# Reshaping a nanobody against a DUF6504 protein

The starting design is a 117-residue nanobody with no settled position on its target, a DUF6504 domain-containing protein from unclassified Anaerolineae. Every structure and outcome here is a computer prediction, with no laboratory measurement behind it.

Target sequence: MTSVEYRELVTVVPLTCGKLPLEFTWRGRRHRVRSVESFHTETKSHRNGVIQRRFFRLRTASGMRCLLSQEVERETWHLEKVLINQGGVR

Starting nanobody: QVQLVESGGGLVQSGDSLRLSCTASGRTSSIFSMGWYRQAPGKRRELVADIFSDGGTNYADSVKGRFTISRDNTKDTVYLQMNSLKPEDTAVYYCNAVTWNPEDNYWGKGTQVTVSS

Predicted starting complex, target first:
Amino acid sequence: MTSVEYRELVTVVPLTCGKLPLEFTWRGRRHRVRSVESFHTETKSHRNGVIQRRFFRLRTASGMRCLLSQEVERETWHLEKVLINQGGVR
Amino acid sequence: QVQLVESGGGLVQSGDSLRLSCTASGRTSSIFSMGWYRQAPGKRRELVADIFSDGGTNYADSVKGRFTISRDNTKDTVYLQMNSLKPEDTAVYYCNAVTWNPEDNYWGKGTQVTVSS
């Protein structure tokens, strides 16, 4: 699997209960989340506290597969990378 | 489908402890997170605590340090250990499960917790 790294800030509309991203806006375009394929939390200790990031691998309604991250304390989201399947016609 | 059954609610005095349990059944392998919400009369349902498939947890600020969410070895049962209970913790506590599909969201029937002063 090949990926393109972006690490760009995005705006997210969360699920009603606040657990999953429903939609994100990247480069002015809205992307609706169809499914979450995997999830993990990364926790780092720093002198001034704990930094927690949540990573969501997801598939959009348009078929894009990507990795979103949330910095929990700052409530900010980034599109980390877009995943590209090899072997298919583009 | 996922079904959720809560237990462990009751009437206790301020300062007491109580432990809630929620057991999931059905297609439990699809569960992304489980957790607890509560609703007091005249108030909106609010998150209390949840636990994600990777073991990560969240707590409402009002319960941090007093409540602990945990999960059994099978991952089908979650617990909410509630210590140092206050009258303001009085509510119906609902179990919630979310699957890998963002539109799949399941709720239990709720269990009453009443904390007298």

Residues are numbered sequentially along each chain, without an antibody numbering scheme. Each mutant makes one substitution in the template, the best nanobody so far, within the binding loops CDR1, CDR2 or CDR3.

## D50S

The nanobody's D50, in CDR2, has no reliable contacts to start with. Is D50S likely to harm binding?

Yes, it is predicted to. The serine mutant also lacks a settled position, so contacts cannot explain the decline.

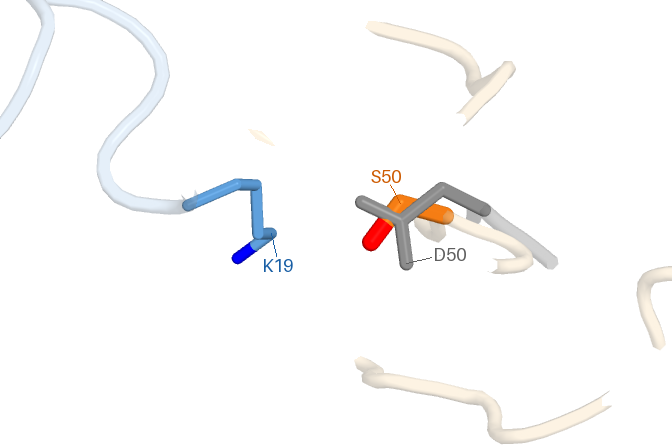
D50S near target K19, with the old side chain in gray, the new one in orange and the target residue in blue. Throughout, dashed lines are the polar contacts of just the one model drawn; the text counts only contacts that most of the models share.

## F32M

The partners of F32, in CDR1, are equally uncertain. Could F32M strengthen binding?

No, predicted binding weakens. Trading the ring for flexible methionine leaves the placement unresolved and the cause unclear.

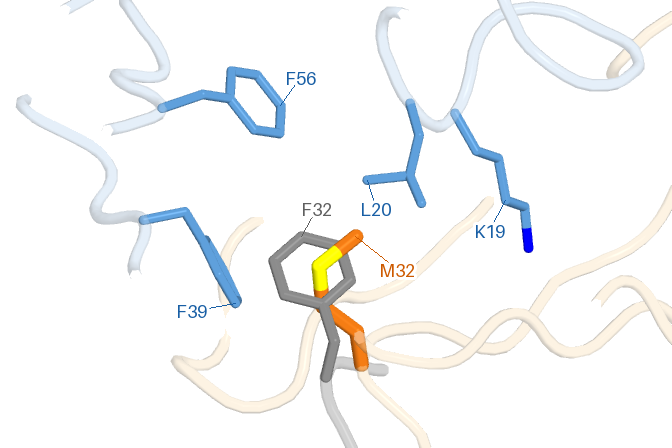
F32M beside target K19, L20, F39 and F56.

## D50W

D50W replaces the aspartate, still without clear partners, with a bulky aromatic. Which way does binding move?

Downward, in the prediction. There is again no trustworthy interface to interpret, and the starting design remains the template.

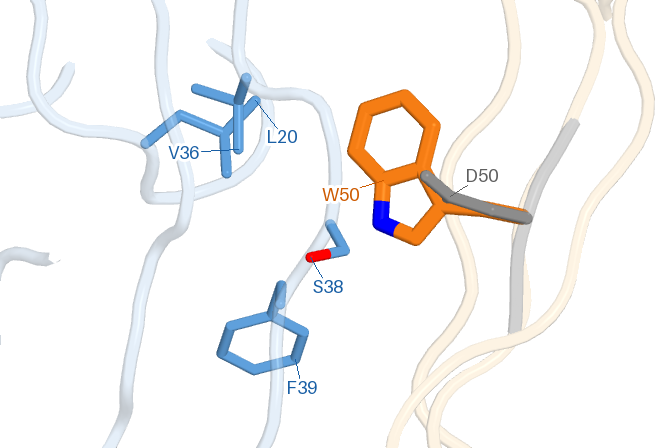
D50W with target L20, V36, S38 and F39, the old binder laid onto the new pose.

## G56S

G56, in CDR2, has no side chain and no established contacts. Is G56S likely to be harmful?

No, it is predicted to help, and the nanobody now takes a definite position. S56 rests against target T41 and hydrogen-bonds to it. That contact, or a less floppy loop, may settle CDR2. This mutant becomes the template.

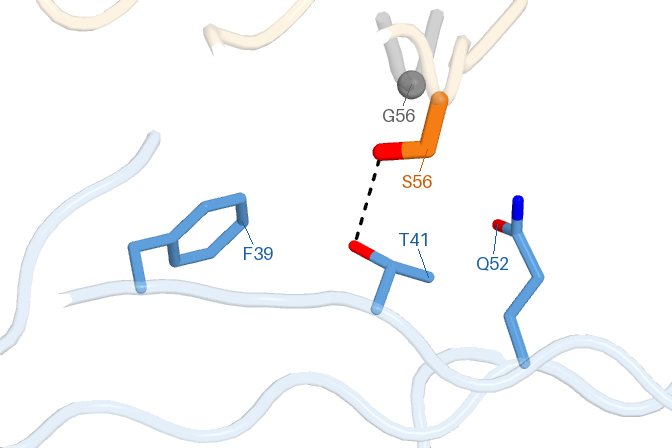
G56S near target F39, T41 and Q52.

## D54E

In CDR2, D54 lies against target F39 and hydrogen-bonds to both the backbone and side chain of target T41. Could D54E boost binding?

No, it is expected to reduce it, and the placement becomes uncertain. Glutamate keeps the charge but adds a carbon, probably overshooting those hydrogen bonds.

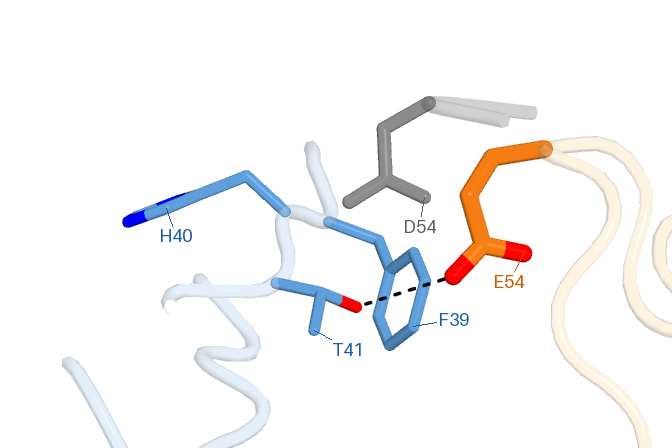
D54E beside target F39, H40 and T41.

## F32L

The template's F32 now touches target L20 and F39. In which direction does F32L shift binding?

Upward: predicted binding improves. Leucine keeps both partners, while the nanobody's D50 gains a salt bridge to target R54, its F52 meets target F56, and its P102 meets target S35. A more compact hydrophobic group may let neighboring loops seat better. F32L is carried forward.

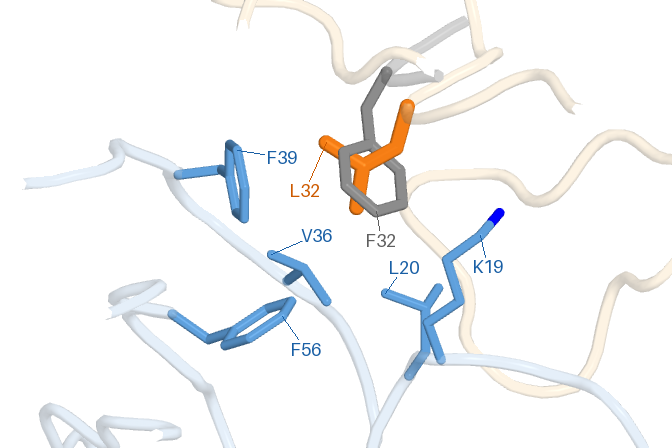
F32L among target K19, L20, V36, F39 and F56.

## P102I

P102, in CDR3, sits against target V33, R34 and S35. Is P102I likely to hurt?

No, it is predicted to be about neutral. Isoleucine touches target L22 and V33, and its backbone hydrogen-bonds to that of target R34. Elsewhere, contacts come and go: the nanobody's Y37 gains a hydrogen bond to target T16, for example, while its S33 loses one to target K19. These trades apparently cancel, and the template keeps proline.

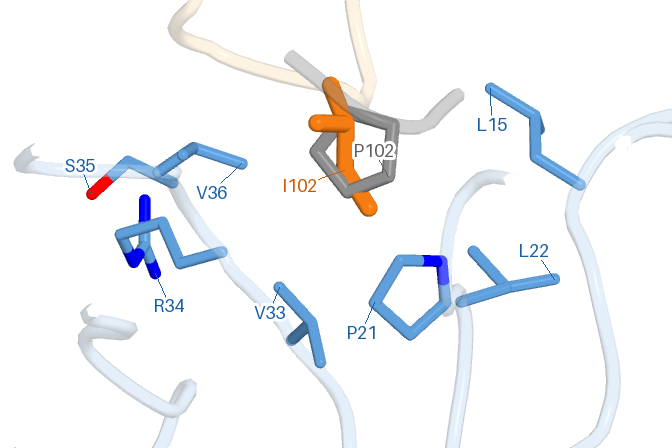
P102I with target L22, V33, R34 and S35.

## S56G

S56G removes the serine side chain that touches and hydrogen-bonds to target T41. Could it improve binding?

No, modelled binding drops. Glycine only grazes T41, and the nanobody's P102 loses contact with target S35. The reversal supports the idea that a side chain here steadies the interface.

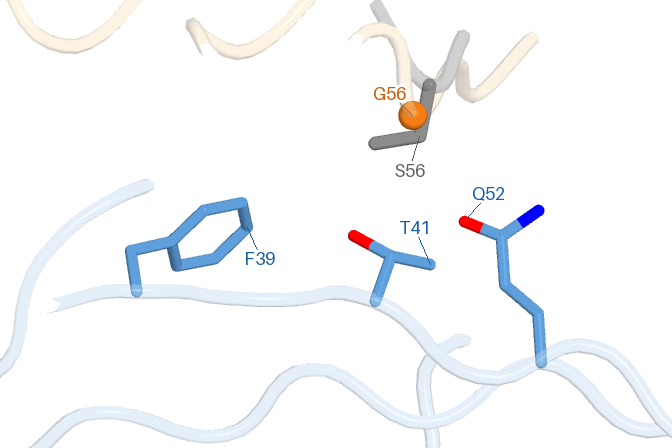
S56G near target F39, T41 and Q52.

## L32P

The nanobody's L32 nestles against target L20 and F39. Where does L32P take binding?

Sharply downward in the prediction, with no dependable placement left. Proline restricts the backbone and lacks leucine's reach, so it may both distort CDR1 and leave this hydrophobic patch uncovered.

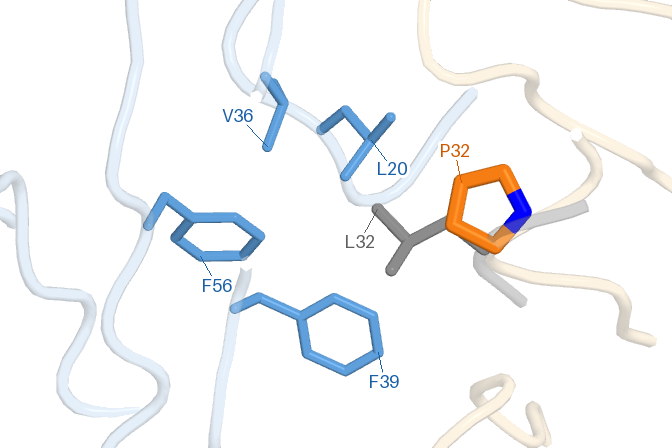
L32P beside target L20, V36, F39 and F56.

## S56N

S56N puts an amide where serine's hydroxyl bonds to target T41. Is that likely to be harmful?

Yes, the predicted harm is large, and the complex loses its defined arrangement. Asparagine can also hydrogen-bond, so its greater size or different geometry is the likelier problem.

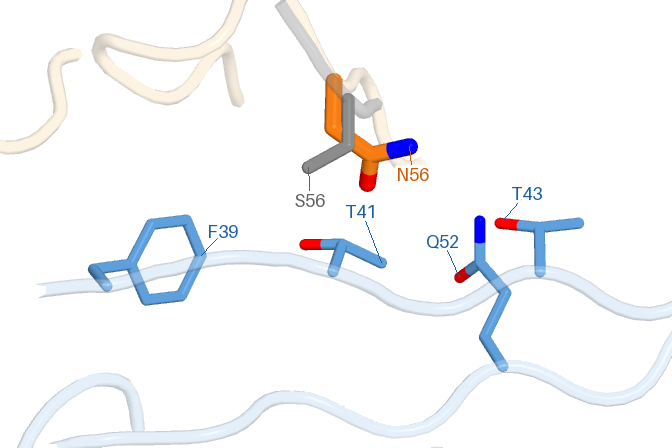
S56N with target F39, T41, T43 and Q52.

## S56Y

S56Y keeps a hydroxyl at the position facing target T41, but mounts it on a ring. Could this tighten binding?

No, computed binding is far worse, and the nanobody cannot be placed reliably. Tyrosine probably carries its hydroxyl too far out and crowds the site.

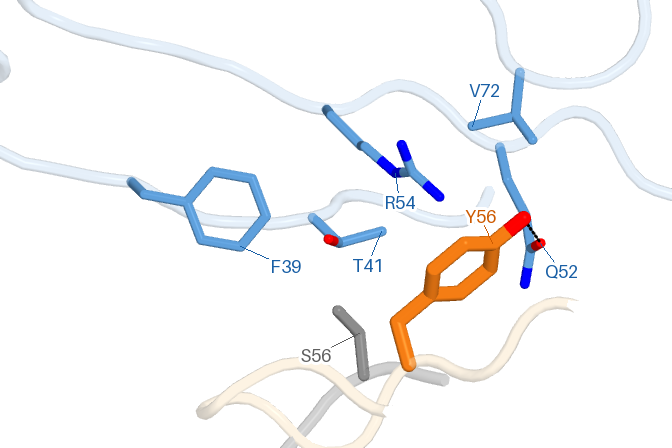
S56Y among target F39, T41, Q52, R54 and V72.

## D54L

D54L puts a nonpolar side chain in place of the aspartate that touches target F39 and bonds twice to target T41. Which way does binding go?

Steeply downward, by prediction, leaving no secure pose. Leucine has a similar branched outline, but its side chain cannot accept hydrogen bonds. Together with D54E, this suggests that both polarity and length matter.

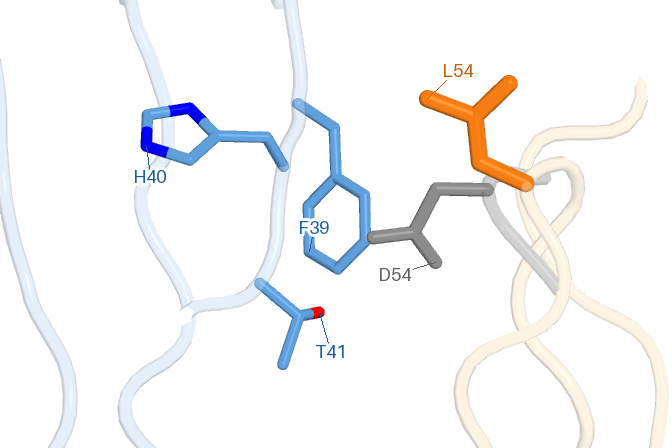
D54L with target F39, H40 and T41, the mutant laid onto the earlier design's pose.

## S56A

S56A removes just the hydroxyl that bonds to target T41. Is binding likely to suffer?

No, it is expected to stay about level. Alanine still rests on T41, although the nanobody's F52 loses contact with target F56. A small side chain thus seems to matter more than the hydrogen bond. The template retains serine.

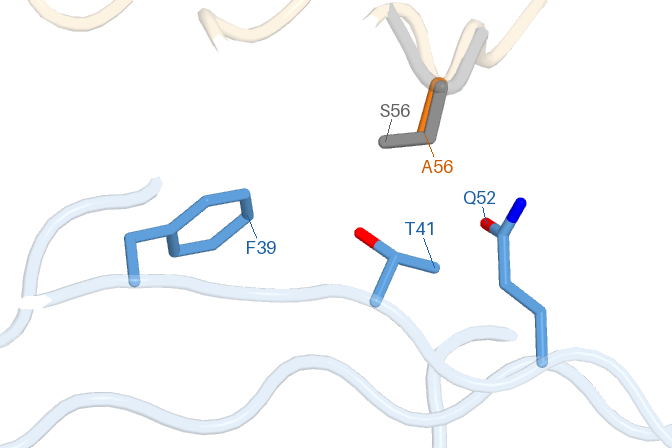
S56A near target F39, T41 and Q52.

## L32T

L32T offers target L20 and F39 a shorter, more polar partner than leucine. Could it boost binding?

No, predicted binding falls a long way, and the position on the target becomes unclear. Threonine probably supplies too little nonpolar surface to span these two residues.

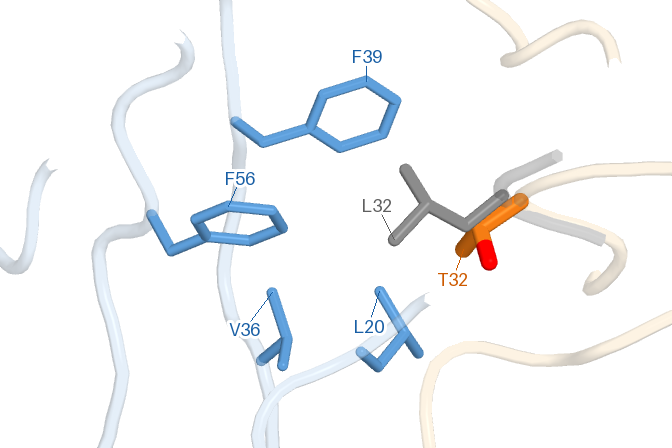
L32T beside target L20, V36, F39 and F56.

## F52W

F52, in CDR2, contacts target K19, F39, R54 and F56. In which direction does F52W move binding?

Upward, with a large predicted gain. Tryptophan keeps those partners and also reaches target L20. The nanobody's N58 gains hydrogen bonds to target Q52 and R54, and its V98 meets target C17. In exchange, its Y37 stops packing against C17, and its D50 gives up packing against K19 and the salt bridge to R54.

The larger ring probably fills this site better, lying among aromatic rings and the hydrocarbon stems of lysine and arginine. F52W joins the template.

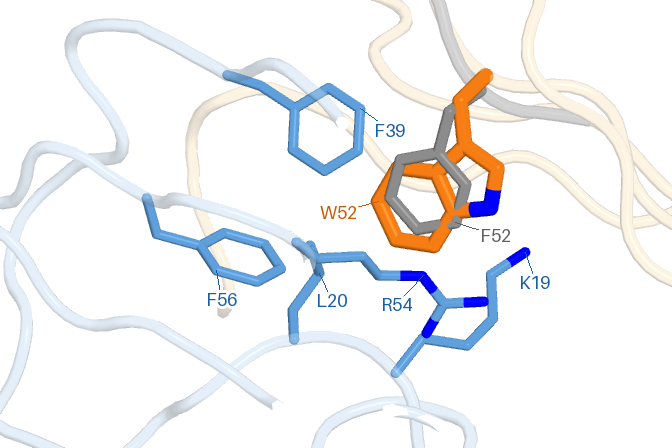
F52W among target K19, L20, F39, R54 and F56.

## S56R

S56R replaces the serine bonded to target T41 with a long, positive side chain. Is it likely to be harmful?

Yes, severely so in the prediction. Arginine still touches T41 and forms a hydrogen bond to target T43, but the T41 bond is gone. The nanobody's N58 also loses its bond to target Q52, and its V98 leaves target C17. Accommodating the bulk may shift the wider interface.

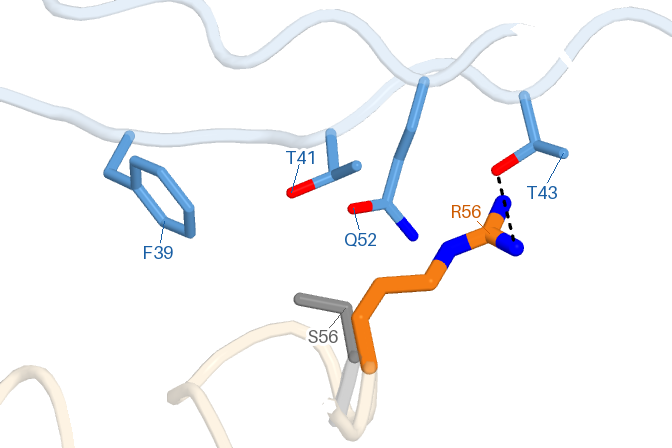
S56R with target F39, T41, T43 and Q52.

## W52L

The template's W52 spans target K19, L20, F39, R54 and F56. Could W52L strengthen binding?

No, it is predicted to weaken it greatly, and no convincing arrangement remains. Hydrophobicity alone seems insufficient here, as leucine lacks the broad, flat face of an aromatic ring.

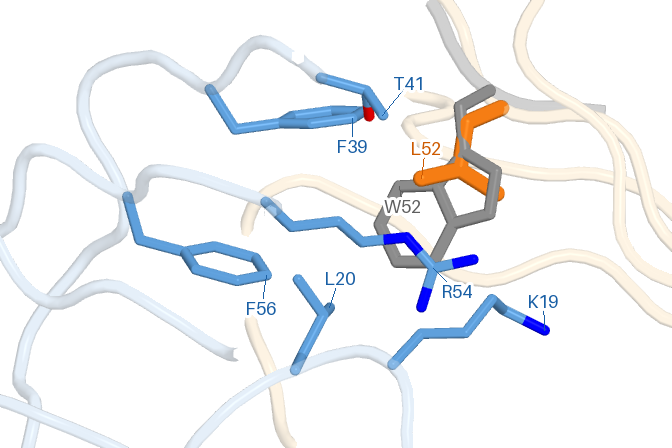
W52L among target K19, L20, F39, R54 and F56.

## D50Q

The nanobody's D50 forms a salt bridge with target K19. Which way does the uncharged substitution D50Q send binding?

Far downward, as computed. Glutamine merely brushes target R54. The nanobody's S33 and W52 lose their contacts with K19, and its Y37 loses a hydrogen bond to the target's C17 backbone, although its P102 gains contact with target R34. Aspartate's charge may hold K19 in place for its neighbors, which would also fit the declines with serine and tryptophan.

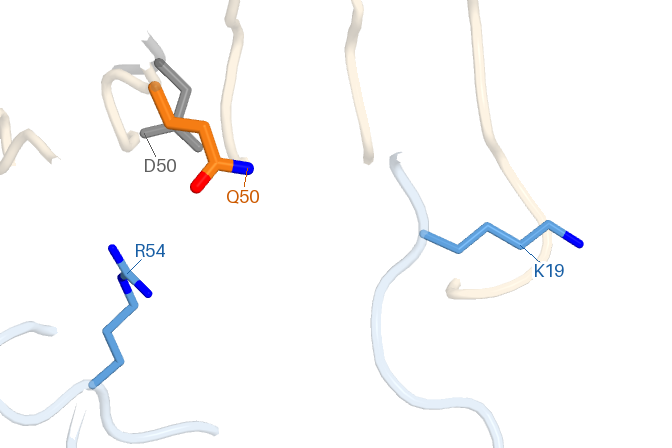
D50Q beside target K19 and R54.

## The design with F32L, F52W and G56S

The best design carries F32L, F52W and G56S. It has a confidently modelled interface and is predicted to bind far better than the starting nanobody.

Final sequence: QVQLVESGGGLVQSGDSLRLSCTASGRTSSILSMGWYRQAPGKRRELVADIWSDGSTNYADSVKGRFTISRDNTKDTVYLQMNSLKPEDTAVYYCNAVTWNPEDNYWGKGTQVTVSS

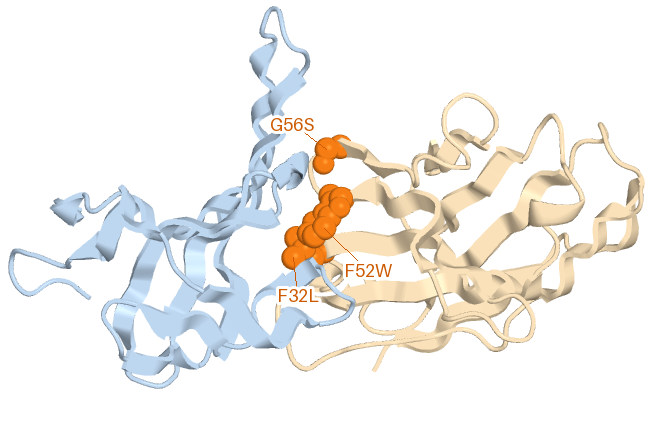
The whole final complex, with the target in pale blue, the nanobody in pale orange and the side chains from F32L, F52W and G56S as orange spheres.

## What this target wants

The predictions favor a binder that covers the hydrophobic patch around target L20 and F39, on a surface made mostly of strands. Nanobody position 52 does best with tryptophan's broad ring, and position 32 with leucine's medium-sized nonpolar side chain.

Around that core, they favor precise polar contacts from CDR2: aspartate at 50 to pair with target K19, and aspartate at 54 to hydrogen-bond to target T41. Position 56 needs a small side chain against T41, either serine or alanine.

Other modelled contacts extend the interface, though their positions go unvaried. The nanobody's N58 bonds to target Q52 and R54, its W100 pairs backbones with target V36, and its E103 forms a salt bridge with target R32. Nearby, position 102 accepts either proline or isoleucine.

The predictions argue against removing the charge at nanobody position 50, lengthening the acid at 54 or making it nonpolar, and putting glycine or larger side chains such as asparagine, tyrosine or arginine at 56. They also disfavor leucine at 52, and proline, threonine or, on less clear structural evidence, methionine at 32.